# Edits to an antibody Fv against RsfS

The binder covered a surface of the bacterial ribosomal silencing factor RsfS made of loops, strands and a helical stretch, where aromatic and aliphatic side chains lay beside charged ones. All structures and binding outcomes here were computed, with no measurement behind them.

Target sequence: MTQIHDPVRLTPQELARLAAETAADAMATDIQVLDLTRFTPFFDLFVVCTADNTRQLRALVTHLSEALDEAGATQLRVEGEPETGWVILDYGSVVIHLFTPDQRSYYRLEEHWASAPRVLVIQ

Starting Fv sequence: VH: QVQLVQSGAEVKKPGSSVKVSCKASGYTFSLYAISWVRQAPGQGLEWIGGILILLGKINYNAKFQGRVTITVDKSTTTAYMELSSLRSEDTAVYFCARMDDFFSNRGMDVWGQGTTVTVSS VL: DIQMTQSPSSLSASVGDRVTITCKASQSVYSVLAWYQQKPGKAPKFLIYAADYRASGVPDRFSGSGSGTDFTLTISSLQPEDFATYFCQQLSSSPLTFGQGTKLEIK

Folding the sequences together gives this model.
């Protein structure tokens, strides 16, 4: 390799897609990307994913964090703990929600935003 | 019994600052957003800004950018709004309100009682 | 800023009347619109969200409709306690602007 390229900053859409695809590769399920740009002043996109259990959730948090860091994304914070069944990875314009099945059903996050377009869905 | 209780009325001189408190109770404070809204005498409602508490995300109405600071104290479940460089047109009732949804996209479902701020020389 | 214009600015109606209040946005706010009721000296009360869903505890006589730029609040049978000023608010884009209000007086 004779050249070194500067890191390329991802758009919110590119970041959300990378997150969704990375989660799918890590065997997360029921993955949705919600476009919130017309629905809230706080962020542009949600990525919502399900991990089978808290152990897989912990692995998914690590895998996503590493993959997105390598792609040049800046993680502003992580909220929640894998053992609670809900973790939030905050990248500013893109917010990633990782759930176990029970917590996904309990909070019904996507129902609160039922009117928002789903720009990507991965089973 | 979700409740927001605000600090008492204030009379201020032009050029000074005011800090209004909003004590929340009866719900999980960190999971909701708090907005600040004002109403000048005989006038409509004006959104000042808000904070999504869990993620620390703040959004100000550009009209107030540079003069307003919104903060929270999670340990006392209290939100604050400080407005500086006060002018007579800042005379209003100031409300805090909780957004209806833990990520704030539906509206303001619980309001404080309001804090009257009077700016006069 | 998205401007929210309400019509009428005020109206008088009798108990039992059907009342409609409109709210027009200067650009599309999709369905991200709330309605509030405010009585003199009180904080606003949450009525409608997402243009057409009633907030908890709001009587069936209140309904909302519309999307895009044109929205309507309807009170199907006016009651004495409905005397108030009504505000719409868009929550689609910062700043979260309110309409100027519609004062409803009951005869």
């Amino acid at each position: 390799m004779t050249q070194i390229h500067d890191p390329v900053r991802l758009t919110p859409q590119e970041l959300a897609r990378l997150a969704a695809e990375t989660a799918a590769d890590a065997m997360a399920t029921d993955i949705q990307v919600l476009d919130l740009t017309r629905f809230t002043p706080f962020f542009d996109l949600f990525v919502v994913c399900t991990a089978d259990n808290t152990r897989q959730l912990r692995a998914l948090v690590t895998h996503l964090s590493e993959a997105l860091d390598e792609a040049g994304a800046t993680q502003l914070r992580v909220e929640g703990e894998p053992e609670t069944g809900w973790v939030i990875l905050d990248y500013g314009s893109v917010v990633i929600h990782l759930f176990t099945p029970d917590q996904r059903s309990y909070y019904r996050l996507e129902e609160h935003w039922a009117s928002a377009p789903r720009v990507l869905v991965i089973q | 019994q979700v409740q927001l209780v605000q600090s008492g009325a204030e009379v201020k001189k032009p050029g000074s600052s005011v800090k209004v408190s909003c004590k929340a109770s009866g719900y999980t404070f960190s999971l909701y957003a708090i907005s600040w809204v004002r109403q000048a005498p005989g006038q409509g409602l004006e959104w000042i800004g808000g904070i999504l508490i869990l993620l620390g995300k703040i959004n100000y109405n550009a009209k107030f950018q540079g003069r307003v600071t919104i903060t929270v104290d999670k340990s006392t479940t209290t939100a604050y709004m400080e407005l500086s460089s006060l002018r007579s047109e800042d005379t209003a009732v100031y409300f805090c309100a909780r957004m209806d949804d833990f990520f704030s996209n539906r509206g303001m479902d619980v309001w404080g009682q309001g804090t009257t701020v009077t700016v006069s020389s | 800023d998205i401007q929210m214009t309400q019509s009428p600015s005020s109206l008088s109606a009798s108990v039992g009347d059907r009342v409609t209040i409109t709210c027009k946005a200067s650009q599309s706010v999709y369905s991200v619109l709330a309605w509030y009721q405010q009585k003199p000296g009180k904080a606003p009360k949450f009525l409608i969200y997402a243009a057409d869903y009633r907030a908890s505890g709001v009587p069936d006589r209140f309904s909302g409709s519309g999307s895009g730029t044109d929205f309507t609040l309807t009170i199907s049978s006016l009651q004495p306690e409905d005397f108030a000023t009504y505000f719409c608010q868009q929550l689609s884009s910062s700043p979260l602007t309110f309409g100027q209000g519609t004062k409803l007086e009951i005869k």

Residues are numbered sequentially along each chain, not by an antibody scheme. Binder residues are marked heavy-chain or light-chain, and all others belong to the target. The starting design was the first running best.

Design 1. Carrying heavy-chain N59D and F103Y, the binder formed a weaker predicted interaction than the running best. The asparagine had hydrogen-bonded to the backbone of target P41, and the phenylalanine had nestled among target F46, W86, H97, L109 and W113. No reliable pose emerged, and neither edit could be blamed alone.

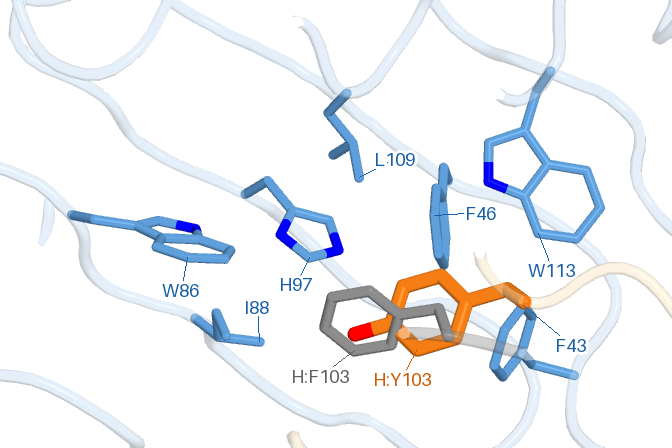
Heavy-chain F103Y near F46, W86, L109 and W113, with the old side chain gray, the new one orange and target residues blue. Here and below, any dashes link polar atoms that lie close in one sampled model; the text follows the consensus of the predictions, so the two can differ.

Design 2. The modelled effect of heavy-chain F103A and S104D was to weaken binding. Alanine removed the CDR-H3 ring from its hydrophobic surroundings, while aspartate added charge where serine had made no lasting contact. Lost packing was a plausible cause, but the variant's placement was uncertain.

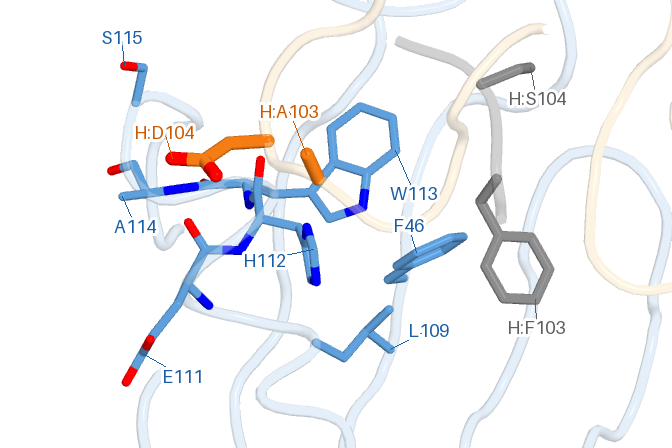
Heavy-chain F103A and S104D, laid onto the earlier pose, near target F46, L109, E111 and W113.

Design 3. The variant with heavy-chain F102M and light-chain S92K was predicted to bind worse. The phenylalanine had rested against target W86 and L109, and the serine had hydrogen-bonded to the R38 backbone. Without a dependable model, it was unclear which change mattered.

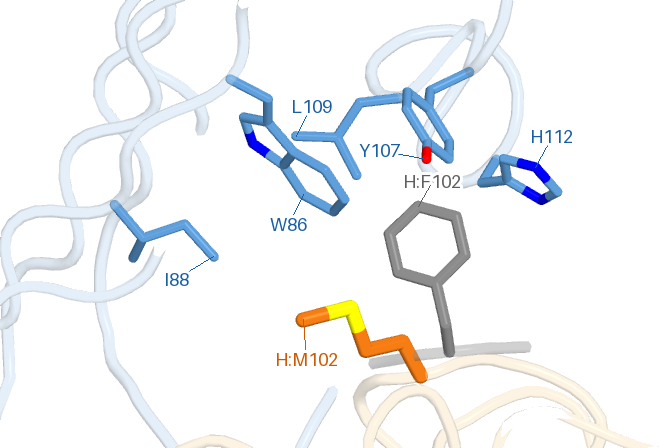
Heavy-chain F102M, laid onto the earlier pose, near target W86 and L109.

Design 4. Heavy-chain N105I was expected to lower affinity. This CDR-H3 asparagine had lain against target W113. The variant could not be placed reliably, but the result suggested that a polar amide suited the position better than a branched hydrocarbon.

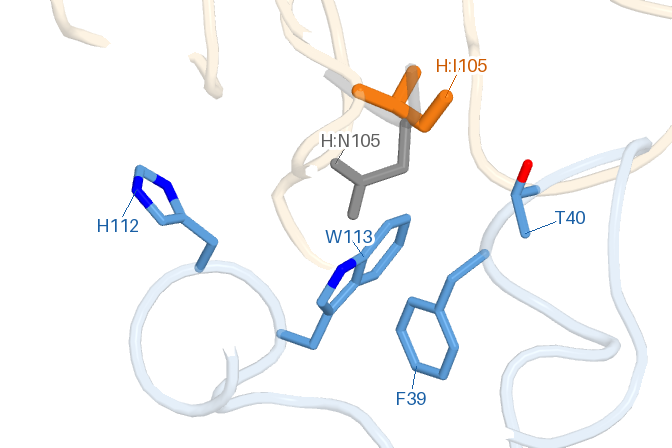
Heavy-chain N105I with target F39, T40, H112 and W113.

Design 5. Light-chain Y30I amounted to a predicted loss for binding. The CDR-L1 tyrosine had leaned on target R38 and hydrogen-bonded to it. Isoleucine offers arginine no flat aromatic face, a possible explanation, although its own contacts remained unresolved.

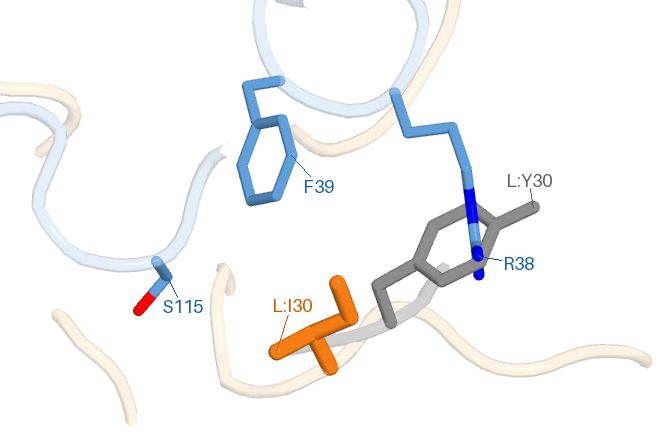
Light-chain Y30I with target R38 and F39.

Design 6. With heavy-chain F103R and light-chain L91V in place, computed binding was worse. The leucine had only grazed target F39, T40 and P41, whereas the phenylalanine had occupied a largely nonpolar site. Burying a charge there would probably be costly, but no trustworthy pose was found and the edits were not separated.

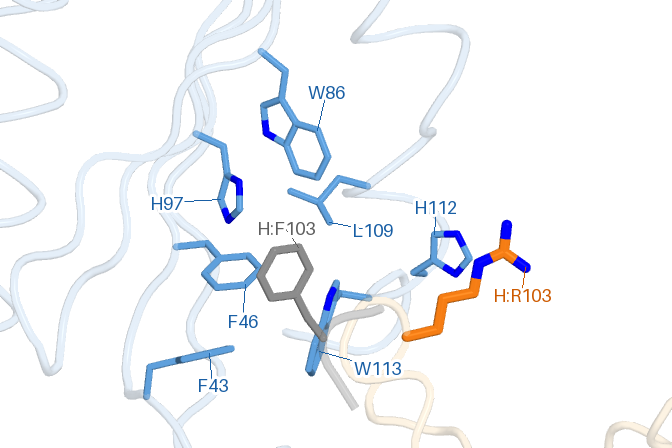
Heavy-chain F103R, laid onto the earlier pose, near target F46, W86 and W113.

Design 7. Carrying heavy-chain F103L and light-chain V32M, the binder made a weaker modelled interaction. Leucine replaced the ring beside target F46 and W113, and methionine lengthened a side chain that had touched F39. Both remained hydrophobic, hinting that shape mattered, though the new arrangement was uncertain.

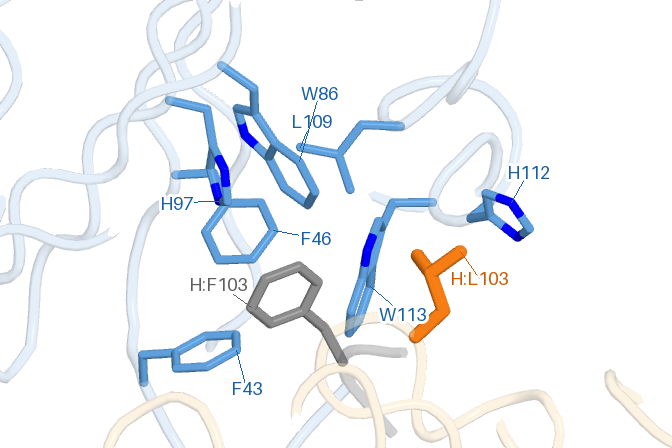
Heavy-chain F103L, laid onto the earlier pose, near target F46, L109 and W113.

Design 8. Heavy-chain F103H and light-chain L96R together were predicted to weaken binding. Both made hydrophobic contact positions more polar, the first among the target's aromatic residues and the second against P41. Either could have been responsible, and no convincing complex was obtained.

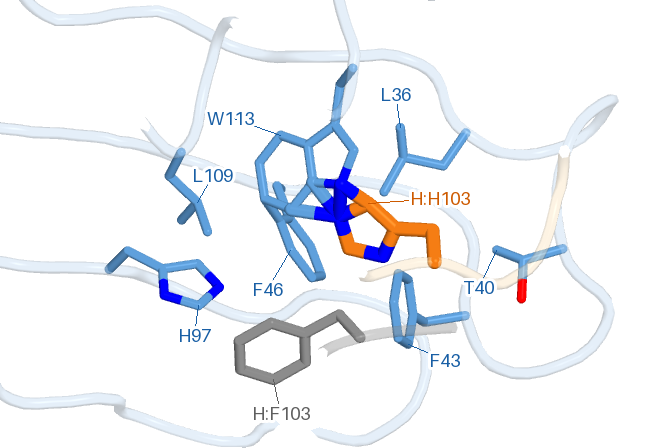
Heavy-chain F103H with target F46, H97, L109 and W113.

Design 9. The light-chain S94L variant was predicted to bind better and became the running best. Serine in CDR-L3 had merely brushed target P41, whereas leucine settled against both P41 and F42, probably burying more nonpolar surface. Elsewhere, heavy-chain L31 reached target W86 and heavy-chain L54 reached I88, while heavy-chain K57 eased away from F43 and light-chain L96 from P41.

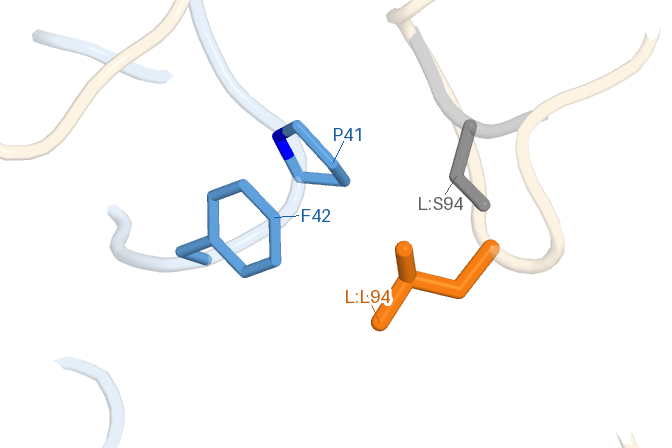
Light-chain S94L with target P41 and F42.

Design 10. Heavy-chain L31V and L55Q were expected to lower affinity sharply. The first leucine had contacted target W86 and Y107, and the second had lain on F43 while its backbone hydrogen-bonded to R77. Shortening one and making the other polar may have cost packing, but no reliable structure showed this.

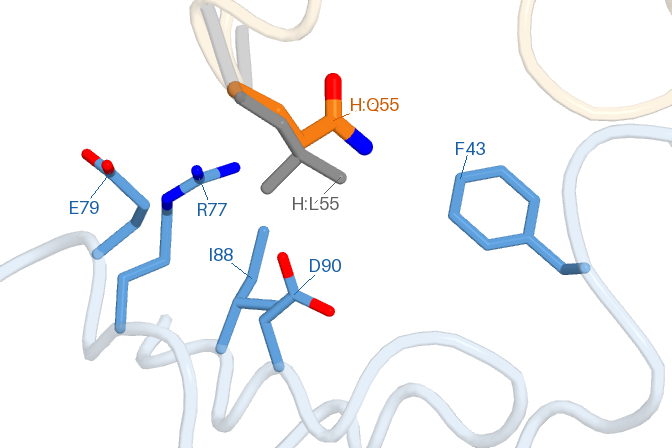
Heavy-chain L55Q, laid onto the earlier pose, near target F43, R77 and D90.

Design 11. Heavy-chain K57L was a large predicted loss for binding, and left the pose undetermined. In the running best, lysine had only skimmed target F42, F43 and G92, which hardly explained so large an effect. Its salt bridge to D90 in the starting design suggested that positive charge mattered here.

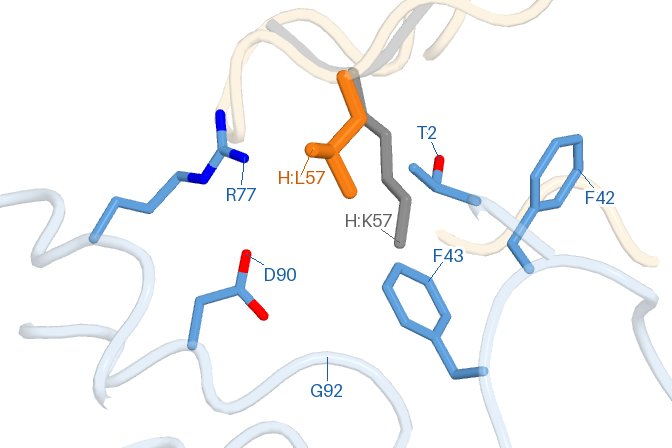
Heavy-chain K57L with target F42, F43, D90 and G92.

Design 12. With light-chain V32F in place, modelled binding was far worse. Valine had fitted against target F39, and a phenyl ring may have been too bulky for that space. No dependable pose was available to confirm crowding.

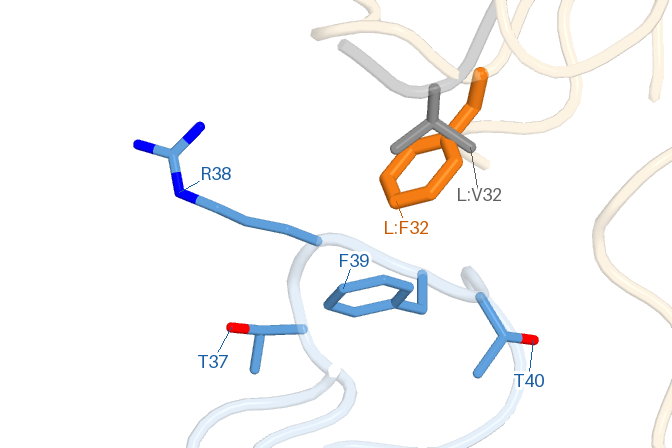
Light-chain V32F with target R38, F39 and T40.

Design 13. Carrying heavy-chain K57R, the binder formed a far stronger predicted interaction and became the running best. Where lysine had made glancing contact, arginine formed a salt bridge with target D90, hydrogen-bonded to the F42 and G92 backbones, and pressed against F43 and G92. Its broad guanidinium group probably engaged more partners at once than lysine could. Heavy-chain F102 shifted from target W86 and L109 to F43 and H97, heavy-chain F103 reached Y107, and heavy-chain L55 lost its backbone bond to R77.

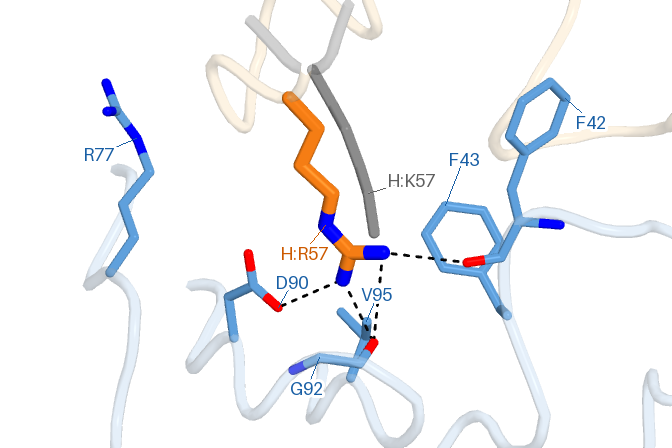
Heavy-chain K57R with target F42, F43, D90 and G92.

Design 14. The computed effect of light-chain Y30D was to weaken binding. Aspartate kept contact with target R38 and added a salt bridge to it, while heavy-chain L55 reached I88, so the contacts did not explain the decline. Together with the isoleucine result, it suggested that the tyrosine ring itself was useful.

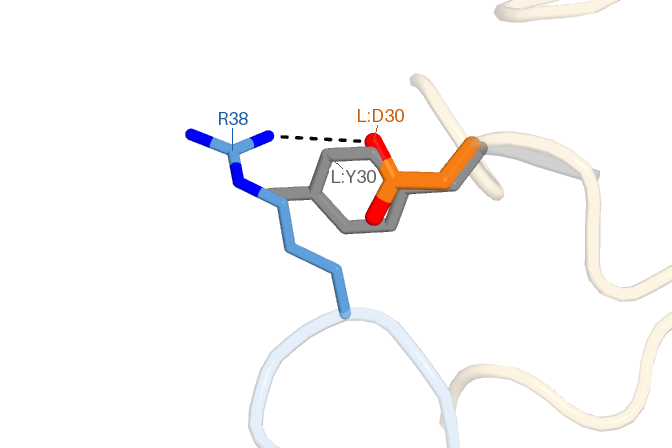
Light-chain Y30D with target R38.

Design 15. The variant with heavy-chain D101F and F102L was predicted to bind better and became the running best. Phenylalanine lay against target F42 and F43, which aspartate had scarcely reached. Leucine exchanged its predecessor's contacts with F43, F46 and H97 for W86, keeping a backbone hydrogen bond to W113. An aromatic ring plausibly suited the target's loop better than a carboxylate, but the gain belonged to the pair of edits.

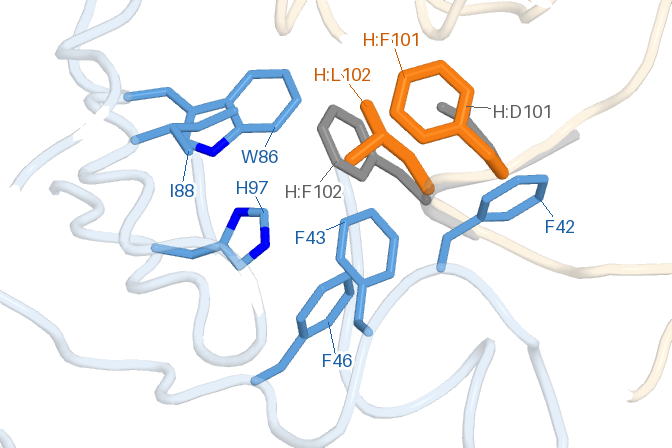
Heavy-chain D101F and F102L with target F42, F43, F46, W86 and H97.

Design 16. Light-chain V32T was expected to leave affinity about the same, and the running best kept valine. Threonine traded packing against target F39 for a hydrogen bond to the R38 backbone. Its similar size may explain why it was tolerated where phenylalanine was not.

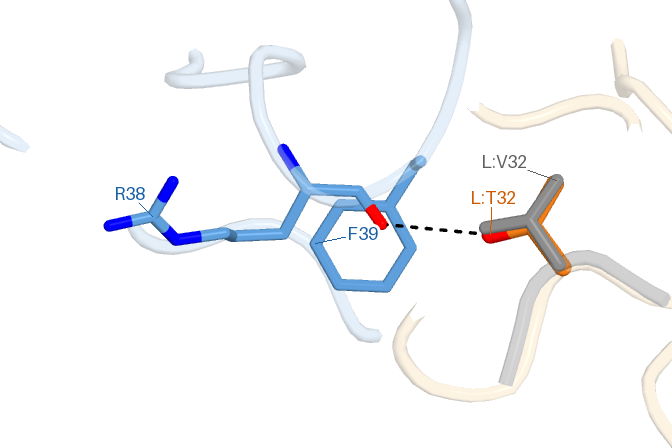
Light-chain V32T with target R38 and F39.

Design 17. Heavy-chain F103I was a modelled loss for binding. Phenylalanine had spanned target Y107, L109 and H112, of which isoleucine retained only H112, although its backbone hydrogen-bonded to W113. New contacts of heavy-chain L102 with H97 and heavy-chain N105 with W113 apparently did not compensate for the ring's reach.

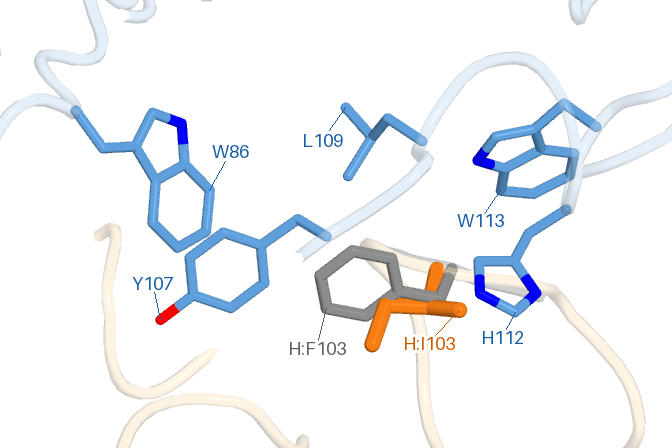
Heavy-chain F103I with target Y107, L109, H112 and W113.

The overall best was design 15, which combined light-chain S94L with heavy-chain K57R, D101F and F102L. Its interface was modelled with confidence, and it was predicted to bind far better than the start.

Final sequence: VH: QVQLVQSGAEVKKPGSSVKVSCKASGYTFSLYAISWVRQAPGQGLEWIGGILILLGRINYNAKFQGRVTITVDKSTTTAYMELSSLRSEDTAVYFCARMDFLFSNRGMDVWGQGTTVTVSS VL: DIQMTQSPSSLSASVGDRVTITCKASQSVYSVLAWYQQKPGKAPKFLIYAADYRASGVPDRFSGSGSGTDFTLTISSLQPEDFATYFCQQLSSLPLTFGQGTKLEIK

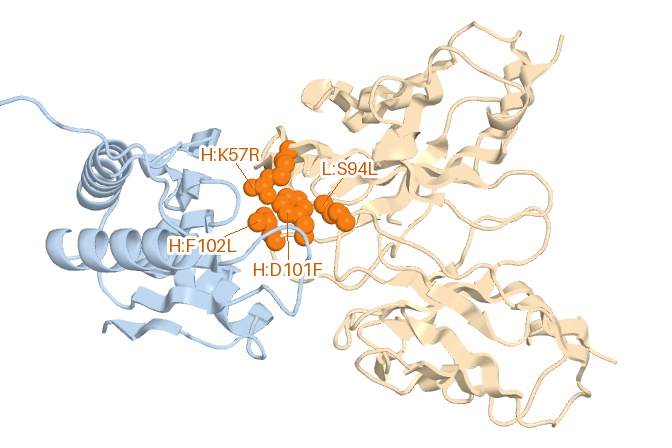
The whole final complex, with the target pale blue, the binder pale orange and side chains differing from the start as orange spheres.

Overall, the predictions favored hydrophobic cover for the target's P41, F42 and F43 loop, supplied by light-chain L94 and heavy-chain L52, L55, M99 and F101. Beside it, they favored arginine at heavy-chain 57, pairing with target D90 and nearby backbone. Heavy-chain L31 and L102 covered target W86, while the helical stretch was best met by phenylalanine at heavy-chain 103. Around target R38 and F39, the preferred residues were tyrosine at light-chain 30, a small branched side chain at light-chain 32, and asparagine at heavy-chain 105, which hydrogen-bonded to the F39 backbone in the final model.

The predictions argued against leucine at heavy-chain 57, bulk at light-chain 32, and loss of the ring at light-chain 30 or heavy-chain 103. They also disfavored making hydrophobic contact positions polar, though that evidence came only from paired edits.